Target, a winged helix-turn-helix domain-containing protein from Nonomuraea (possibly one domain of it): MGRDKPLYRHIAGEIRERIKAGDLAARQQIPSEVTLVRSYEAARETVRRAIALLRDEGWVYSVPHRGTYVSPEEQWPSTTAGN

Starting binder, a 122-residue nanobody (VHH): QVQLQESGGGLVQAGGSLRLSCAASGTTFSILLMGWYRQAPGKERELVASITLDDLPDYADSVKGRFTISRDNAKNTVYLQMNSLKPEDTAVYYCAVVVPSSSPRNNVDLYWGQGTQVTVSS

The two are predicted to dock like this:
């Protein structure tokens, strides 16, 4: 059984790096689940798990039935919390 | 902590209009998102409309073209203008707001109002 990084962690990592790089600005909506499913050719549940990881880390927040947004900069775990 | 004051509900004839208001207090953070959900008897709570700090609205399909959401950031107040009301719109309407959390866990907090009854008679 391989120890390769699960796809959801890879997707989360790429989104995290886009946030850090400023490609996804604070408080802006991230690409939709449909868009992410198409972009990564991933199952919907894999994309949802990637988003859940980013939410647990503090990079994004989700609003019921609306979507997922980049958190305000002061909430970012590695930039604001002082590592 | 955050307090929400809802107003504007009531009884109205089908085809009529109501305007809901919700004012938030008790936070110094910018409110990231404000919105309205509703719950009819025996049904789950559902999104009606929401609007971000950057004025990006979103609507449930069932209310598009009839309801308009707006916010006044100076007053931390969200409004829902409800036109062309139908009996199917009868529900308790709940204000909801998303604010940055004061918790060290790097999350947001979601607060709910107590609800205001909207009743549309046929």
């Amino acid at each position: 059984m391989g120890r390769d990084k699960p796809l959801y962690r890879h997707i989360a990592g790429e989104i995290r790096e886009r946030i850090k790089a400023g490609d996804l600005a604070a408080r802006q909506q991230i690409p939709s689940e449909v868009t992410l499913v198409r972009s990564y050719e991933a199952a919907r549940e894999t994309v949802r798990r990637a988003i859940a990881l980013l939410r647990d880390e503090g990079w994004v927040y989700s609003v019921p039935h609306r979507g997922t947004y980049v958190s305000p900069e002061e909430q970012w775990p590695s930039t604001t919390a002082g590592n | 902590q955050v307090q929400l004051q809802e107003s504007g509900g009531g009884l109205v004839q089908a085809g009529g209009s109501l305007r809901l208001s919700c004012a938030a207090s008790g936070t110094t953070f910018s409110i990231l998102l404000m919105g309205w959900y509703r719950q009819a008897p025996g049904k789950e709570r559902e999104l009606v409309a929401s609007i971000t700090l950057d004025d990006l609205p979103d609507y449930a399909d069932s209310v598009k073209g009839r309801f308009t959401i707006s916010r006044d950031n100076a007053k931390n107040t969200v409004y829902l203008q409800m036109n062309s009301l139908k009996p199917e719109d009868t529900a308790v309407y709940y204000c909801a707001v998303v604010v940055p959390s004061s918790s060290p866990r790097n999350n947001v907090d979601l607060y709910w109002g107590q609800g205001t009854q909207v009743t549309v008679s046929s």

The site comprises the target's strand residues Tyr61, Val63, Arg66 and Tyr69, helix residues Asp56 and Gln75, and loop residues Arg27, Gly58, Pro64, His65, Ser71, Pro72, Trp76 and Pro77. Numbering is sequential along each chain and follows no antibody scheme. All structures and binding effects here are model predictions, so experiments might show something different.

Each candidate carries replacements in the binder and is compared with the parent sequence, meaning the best design so far. At first this is the starting nanobody, which the model cannot place reliably on the target.

The first candidate is p.Asp58Tyr/p.Asn107Glu/p.Leu110Asn, changing CDR2 and CDR3 residues that have no established contacts. It probably binds less tightly than the parent sequence, according to the model. Its placement is also uncertain, so no contact explains the difference, and it is dropped.

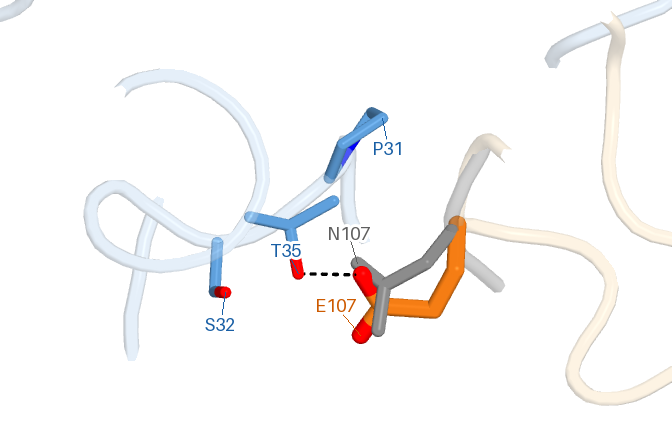
Close-up of p.Asn107Glu with target Pro31, Ser32 and Thr35, the old binder overlaid on the new pose (old side chain gray, new one orange, target residues blue). Only one of the repeated predictions is pictured each time, with dashes for its possible hydrogen bonds; the text counts only contacts that most of the models share.

In p.Ser50Tyr/p.Asp58Gly/p.Val108Thr, CDR2 gains a ring and loses an acid while CDR3 becomes more polar, again at positions without known partners. Checked in silico, this looks like a downgrade. No dependable pose emerges to suggest why.

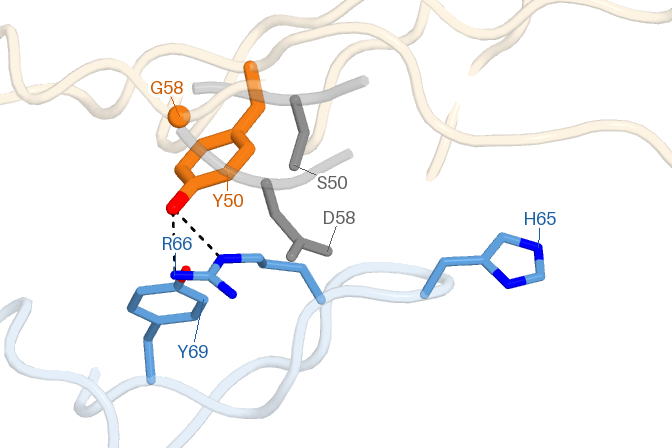
p.Ser50Tyr/p.Asp58Gly with target His65, Arg66 and Tyr69.

Candidate p.Asp54Glu/p.Asp58Phe/p.Ser101His alters two CDR2 aspartates and a CDR3 serine, none with a defined contact. Its predicted effect is to strengthen binding, and it becomes the parent sequence. A pose now resolves: Glu54 forms a salt bridge with target Arg27, Phe58 lies against target Arg66, and His101 grazes target Gln75. Glutamate's extra reach and an aromatic face beside arginine plausibly help, though their contributions cannot be separated.

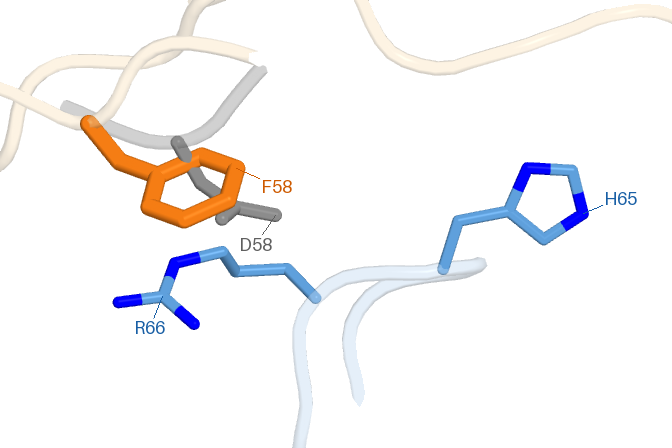
p.Asp58Phe with target His65 and Arg66.

With p.Ser50Arg/p.Pro100Phe/p.Leu110Phe, three side chains grow. Ser50 lightly touches target Arg66, Pro100 brushes target Gln75, and Leu110 rests on target Pro64. The modelled binder probably holds on much less tightly. The pose becomes unreliable, perhaps because Arg50 repels the target's arginine or the rings crowd the interface, and the parent sequence stays.

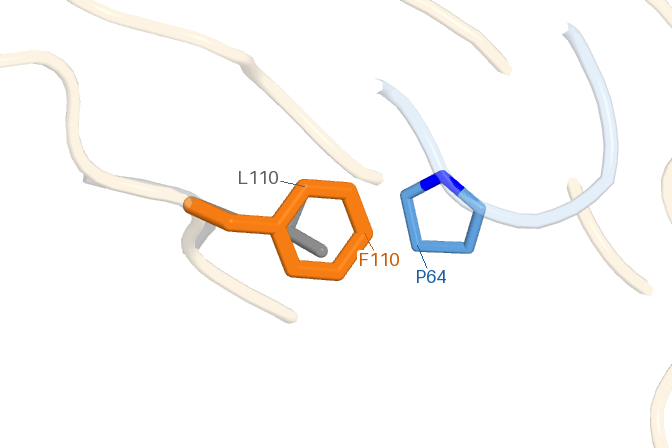
p.Leu110Phe with target Pro64, the variant overlaid on the earlier pose.

Candidate p.Leu32Ile/p.Val98Leu/p.Arg105His involves CDR1's Leu32, which sits against target Tyr61 and Pro72, and CDR3's Val98, which shares that tyrosine. Arg105 only skims target Asp56. The in silico check points to a large downgrade, with no trustworthy placement. Both aliphatic replacements preserve hydrophobicity, so shape around target Tyr61 may matter, as may the lost positive charge.

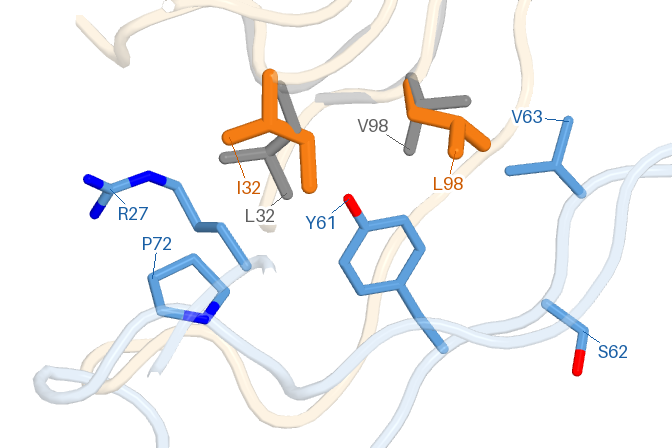
p.Leu32Ile/p.Val98Leu overlaid on the earlier pose, with target Tyr61, Val63 and Pro72.

In p.Leu33Arg/p.Ser50Asn/p.Leu53Ala, the outgoing Leu33 lies on target Val63 and Tyr69, while Ser50 and Leu53 make glancing contact with target Arg66 and Arg27, respectively. The expected effect is much weaker binding. No clear pose survives, and a charged side chain at 33 seems a poor match for that largely nonpolar patch.

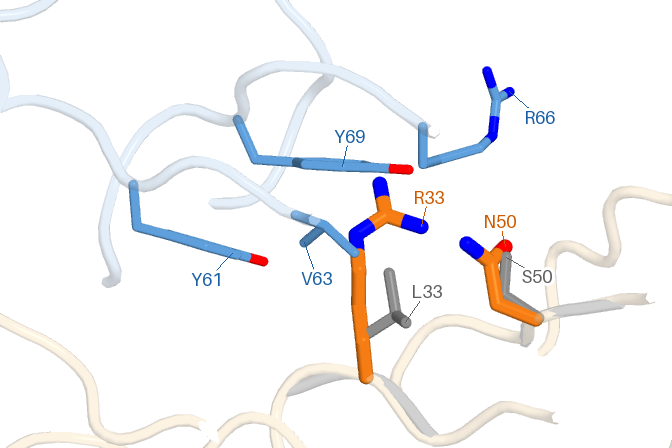
p.Leu33Arg/p.Ser50Asn overlaid on the earlier pose, with target Val63, Arg66 and Tyr69.

Next, p.Leu32Glu/p.Phe58Tyr/p.Arg105Gln changes the leucine on target Tyr61 and Pro72, the ring on target Arg66, and the arginine near target Asp56. Predicted binding is probably less tight. The new contacts are unresolved, but a carboxylate at 32 would be costly to bury against the target's rings.

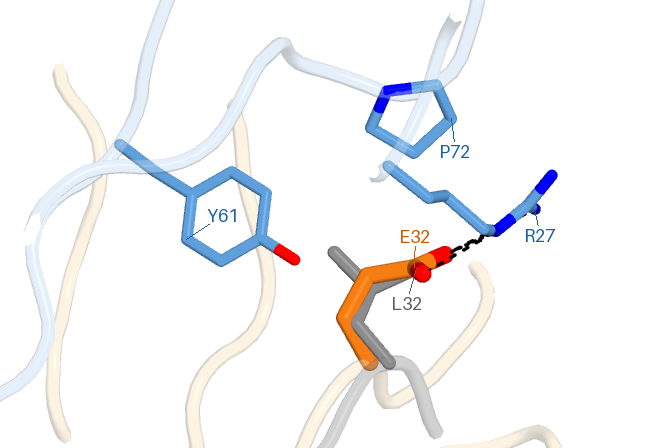
p.Leu32Glu with target Arg27, Tyr61 and Pro72.

Candidate p.Glu54Asp/p.Leu110Asn shortens the acid paired with target Arg27 and makes the residue on target Pro64 polar. In silico, it looks like a major step down, and the pose is in doubt. Asparagine may cover proline poorly, and aspartate may fit the arginine less well.

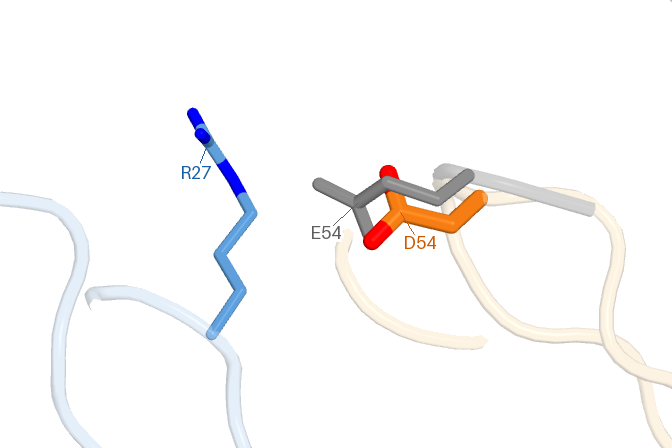
p.Glu54Asp with target Arg27.

With p.Ser50Glu/p.Phe58Trp/p.Val108Tyr, both residues facing target Arg66 change, along with the CDR3 valine on target Tyr61. The computed effect is a sharp weakening of binding. The model finds no settled arrangement, so any attraction between Glu50 and the arginine may be outweighed by added bulk.

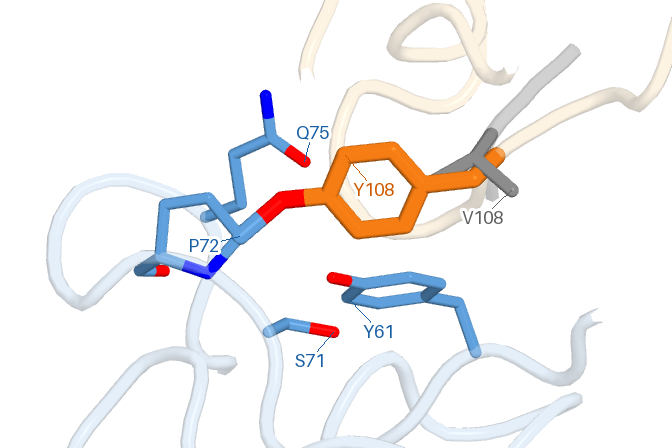
p.Val108Tyr with target Tyr61, Ser71, Pro72 and Gln75.

The replacements p.Glu54Ser/p.Phe58Asp/p.His101Thr affect the salt bridge to target Arg27, the packing on target Arg66, and a faint contact with target Gln75. By the model's estimate, they probably loosen binding. Placement is uncertain. Serine cannot form a salt bridge, and an acid at 58 apparently does not compensate.

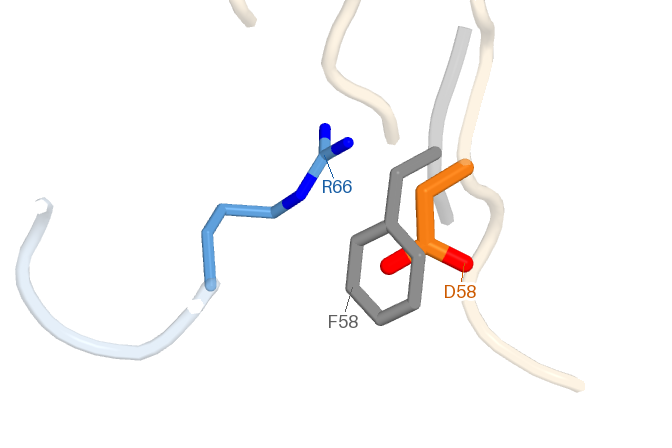
p.Phe58Asp with target Arg66.

Candidate p.Glu54Tyr/p.Pro100Tyr/p.Asn106Tyr puts tyrosine in place of target Arg27's charged partner and of two CDR3 residues at target Gln75, where Asn106 makes the firmer contact. Checked in silico, it looks like a severe downgrade without a reliable pose. Losing the charge, losing proline's rigidity and crowding the glutamine are all possible causes.

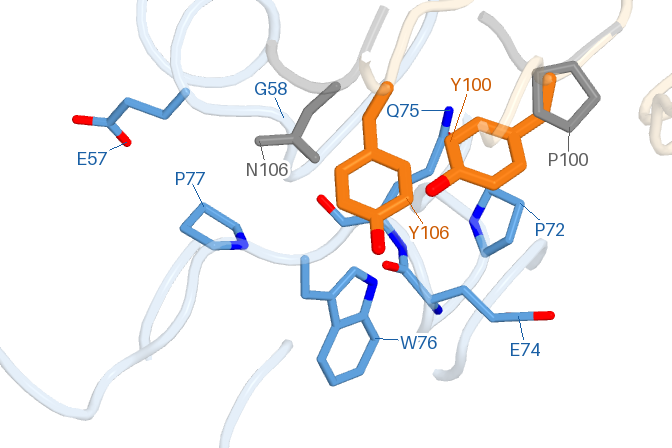
p.Asn106Tyr/p.Pro100Tyr overlaid on the earlier pose, with target Pro72, Gln75 and Trp76.

In p.Val98Asn/p.Pro100Phe/p.Asn106Ser, all changes fall in CDR3, at the valine on target Tyr61 and the pair beside target Gln75. The predicted effect is to weaken binding greatly. No contacts can be assigned, though Asn98 offers the tyrosine less nonpolar surface and the loop may need its proline.

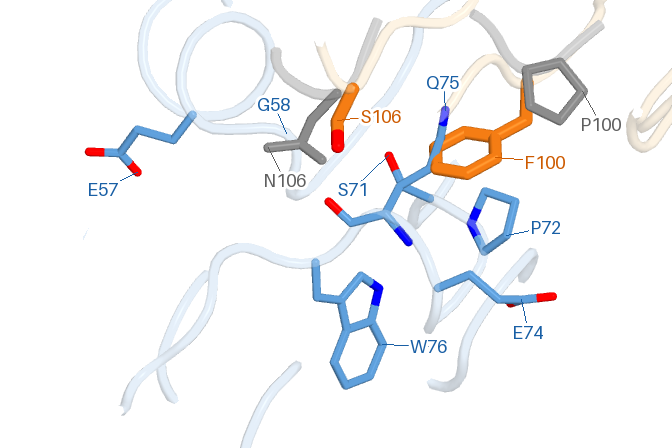
p.Asn106Ser/p.Pro100Phe overlaid on the earlier pose, with target Ser71, Pro72 and Gln75.

Candidate p.Leu32Phe/p.Asn106His introduces rings where leucine meets target Tyr61 and Pro72 and asparagine meets target Gln75. It probably binds far less tightly, going by the prediction. Its pose is indeterminate, and this part of the site may lack room for one or both rings.

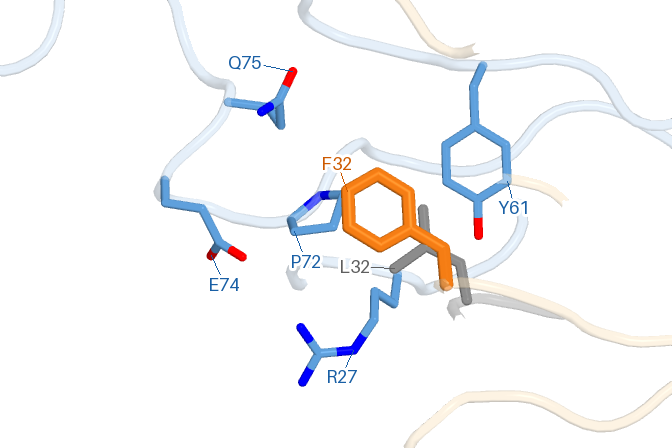
p.Leu32Phe with target Tyr61, Pro72 and Gln75.

With p.Leu33Val/p.Ser50Pro/p.Pro100Ile, the residue on target Val63 and Tyr69 shrinks, the serine near target Arg66 becomes proline, and the proline near target Gln75 goes. The in silico result is a large downgrade with no convincing pose. Adding and removing prolines may disturb the backbone, so valine's own effect is unclear.

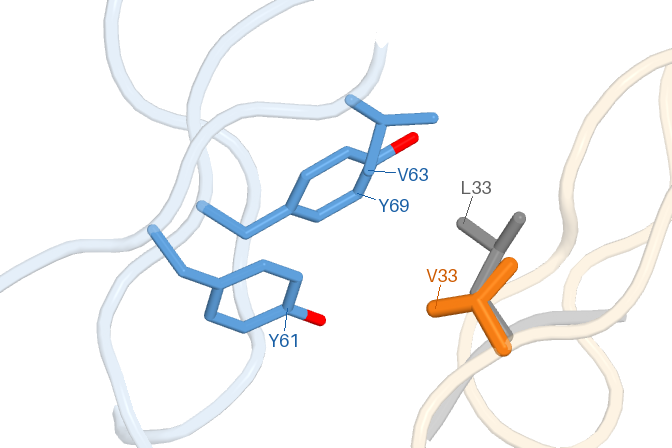
p.Leu33Val overlaid on the earlier pose, with target Tyr61, Val63 and Tyr69.

Candidate p.Leu32Tyr/p.Leu33Phe/p.Asn106Lys enlarges both CDR1 leucines, which together cover target Tyr61, Pro72, Val63 and Tyr69, and puts a charge in place of the asparagine on target Gln75. It is expected to weaken binding. The interface is again undefined, possibly because flat rings fit this surface less well than aliphatic chains.

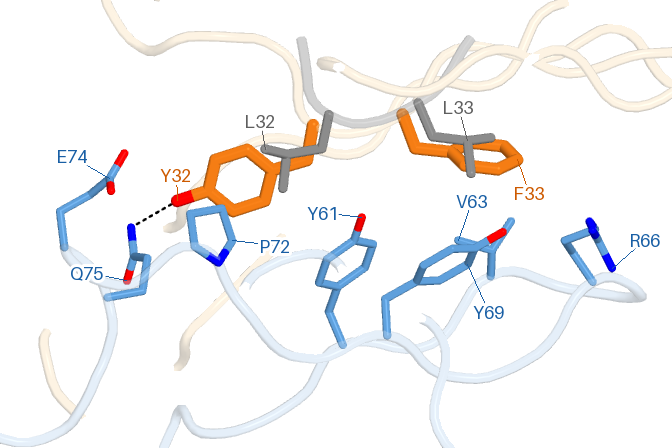
p.Leu32Tyr/p.Leu33Phe with target Tyr61, Val63, Tyr69 and Pro72.

The pair p.Leu32Ile/p.Phe58Tyr moves a methyl branch beside target Tyr61 and Pro72 and adds a hydroxyl to the ring on target Arg66. The modelled binder probably grips less tightly. Without a firm pose the cause is open, but at least one position seems sensitive to small changes.

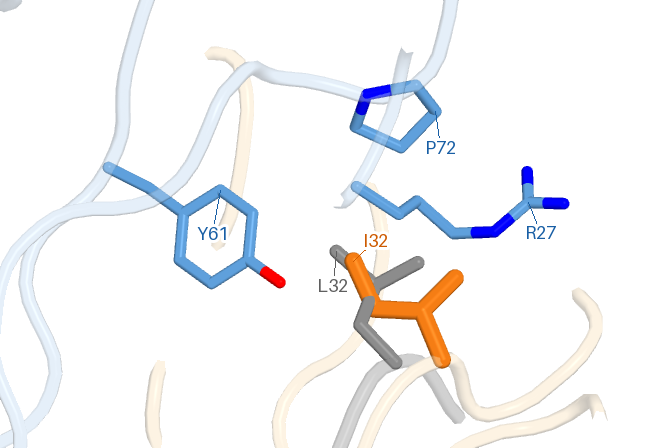
p.Leu32Ile with target Arg27, Tyr61 and Pro72.

Candidate p.Ser50Val/p.Val108Ile slightly enlarges the serine brushing target Arg66 and the valine on target Tyr61. Checked in silico, it looks like a large upgrade, and it becomes the parent sequence. Ile108 keeps the tyrosine contact and also reaches target Ser71 and Gln75, while Val50 still only grazes target Arg66. Binder Asn107 loses a backbone hydrogen bond to target Gln75. Better filling of space by isoleucine is a plausible reason for the gain, but valine may share the credit.

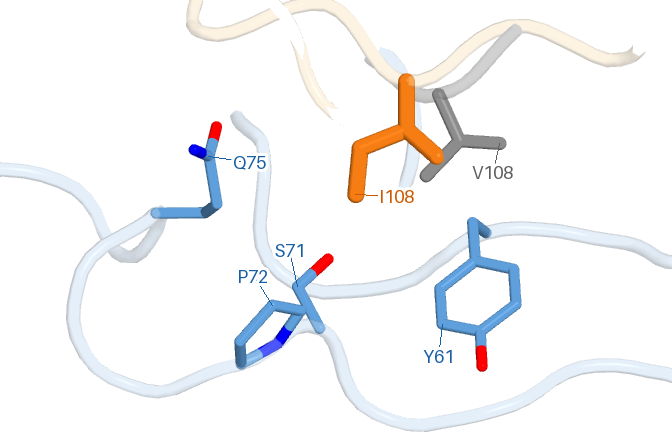
p.Val108Ile with target Tyr61, Ser71, Pro72 and Gln75.

In p.Glu54Asp/p.Phe58Asp, aspartates replace the glutamate that now both packs against and pairs with target Arg27, and the ring on target Arg66. The predicted effect is much weaker binding, so the parent sequence stays. Asp54 keeps the salt bridge but loses the packing. Asp58 still lies against target Arg66 and gains a salt bridge to it, while the binder's framework Leu47 loses contact with target His65. The likely lesson is that covering these arginines matters, and that an added charge pair cannot make up for lost surface.

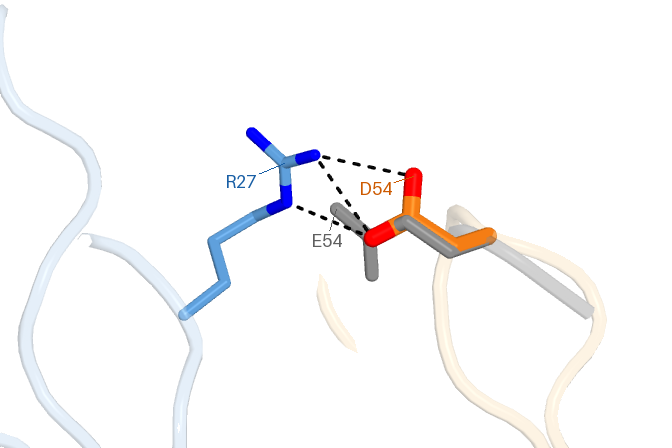
p.Glu54Asp with target Arg27.

Candidate p.Leu33Ile/p.Leu56Asn/p.Asn107His changes the leucine on target Val63 and Tyr69, a CDR2 leucine with no consistent partner, and an asparagine just touching target Gln75. It probably binds more tightly, in the model's estimate, and is carried forward. Ile33 retains target Val63 but leaves Tyr69, Asn56 has no stable contact either, and His107 lightly touches target Asp56 as well as Gln75. These small shifts do not clearly explain the gain.

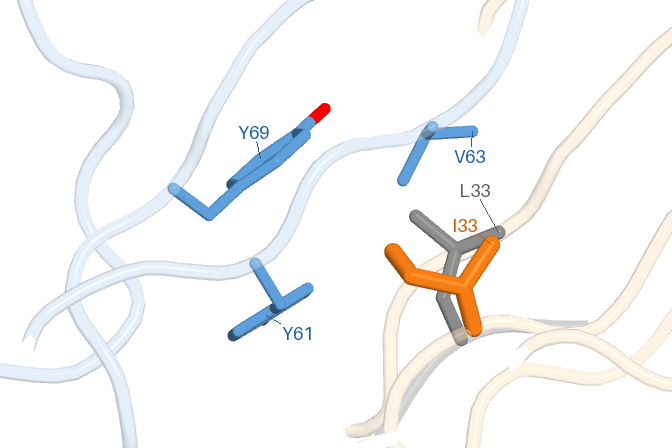
p.Leu33Ile with target Tyr61, Val63 and Tyr69.

That candidate is the best overall, differing from the start by p.Leu33Ile/p.Ser50Val/p.Asp54Glu/p.Leu56Asn/p.Asp58Phe/p.Ser101His/p.Asn107His/p.Val108Ile. It is predicted to bind far better than the starting nanobody, with moderate confidence in the interface.

Final sequence: QVQLQESGGGLVQAGGSLRLSCAASGTTFSILIMGWYRQAPGKERELVAVITLEDNPFYADSVKGRFTISRDNAKNTVYLQMNSLKPEDTAVYYCAVVVPHSSPRNHIDLYWGQGTQVTVSS

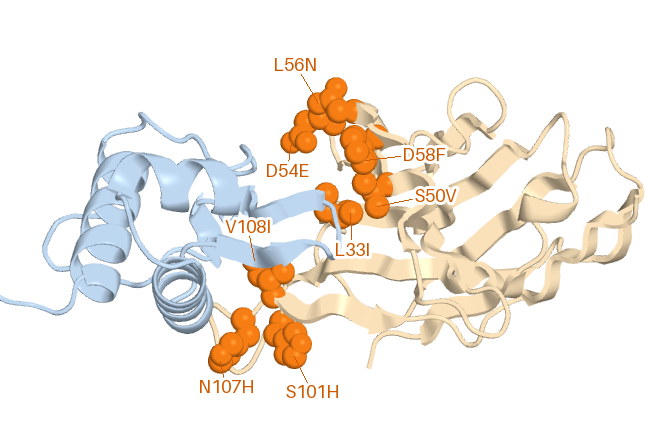
The whole final complex, with the target pale blue, the binder pale orange, and side chains that differ from the start as orange spheres.

The predictions favor closely fitted aliphatic side chains on the target's nonpolar surface. Binder Leu32, Val98 and Ile108 surround target Tyr61, with Leu32 extending to Pro72 and Ile108 to Ser71 and Gln75. Binder Ile33 covers target Val63, and Leu110 covers target Pro64. The framework contributes too: Tyr37 lies on target Pro64 and hydrogen-bonds to its backbone, and Leu47 meets target His65 and Arg66.

At the target's arginines, the models favor packing. Target Arg27 suits glutamate at binder position 54, which supplies both charge and side-chain contact. Target Arg66 suits phenylalanine at 58, supported by a small nonpolar valine at 50. Against target Gln75, the compact Pro100 and Asn106 are best retained.

The predictions argue against rings or polar groups at binder positions 32, 33, 108 and 110, changes to Val98, bulky or charged residues at 50, and shortening 54 and 58 to aspartate. Because every replacement is tested alongside others, these preferences are inferences from combinations.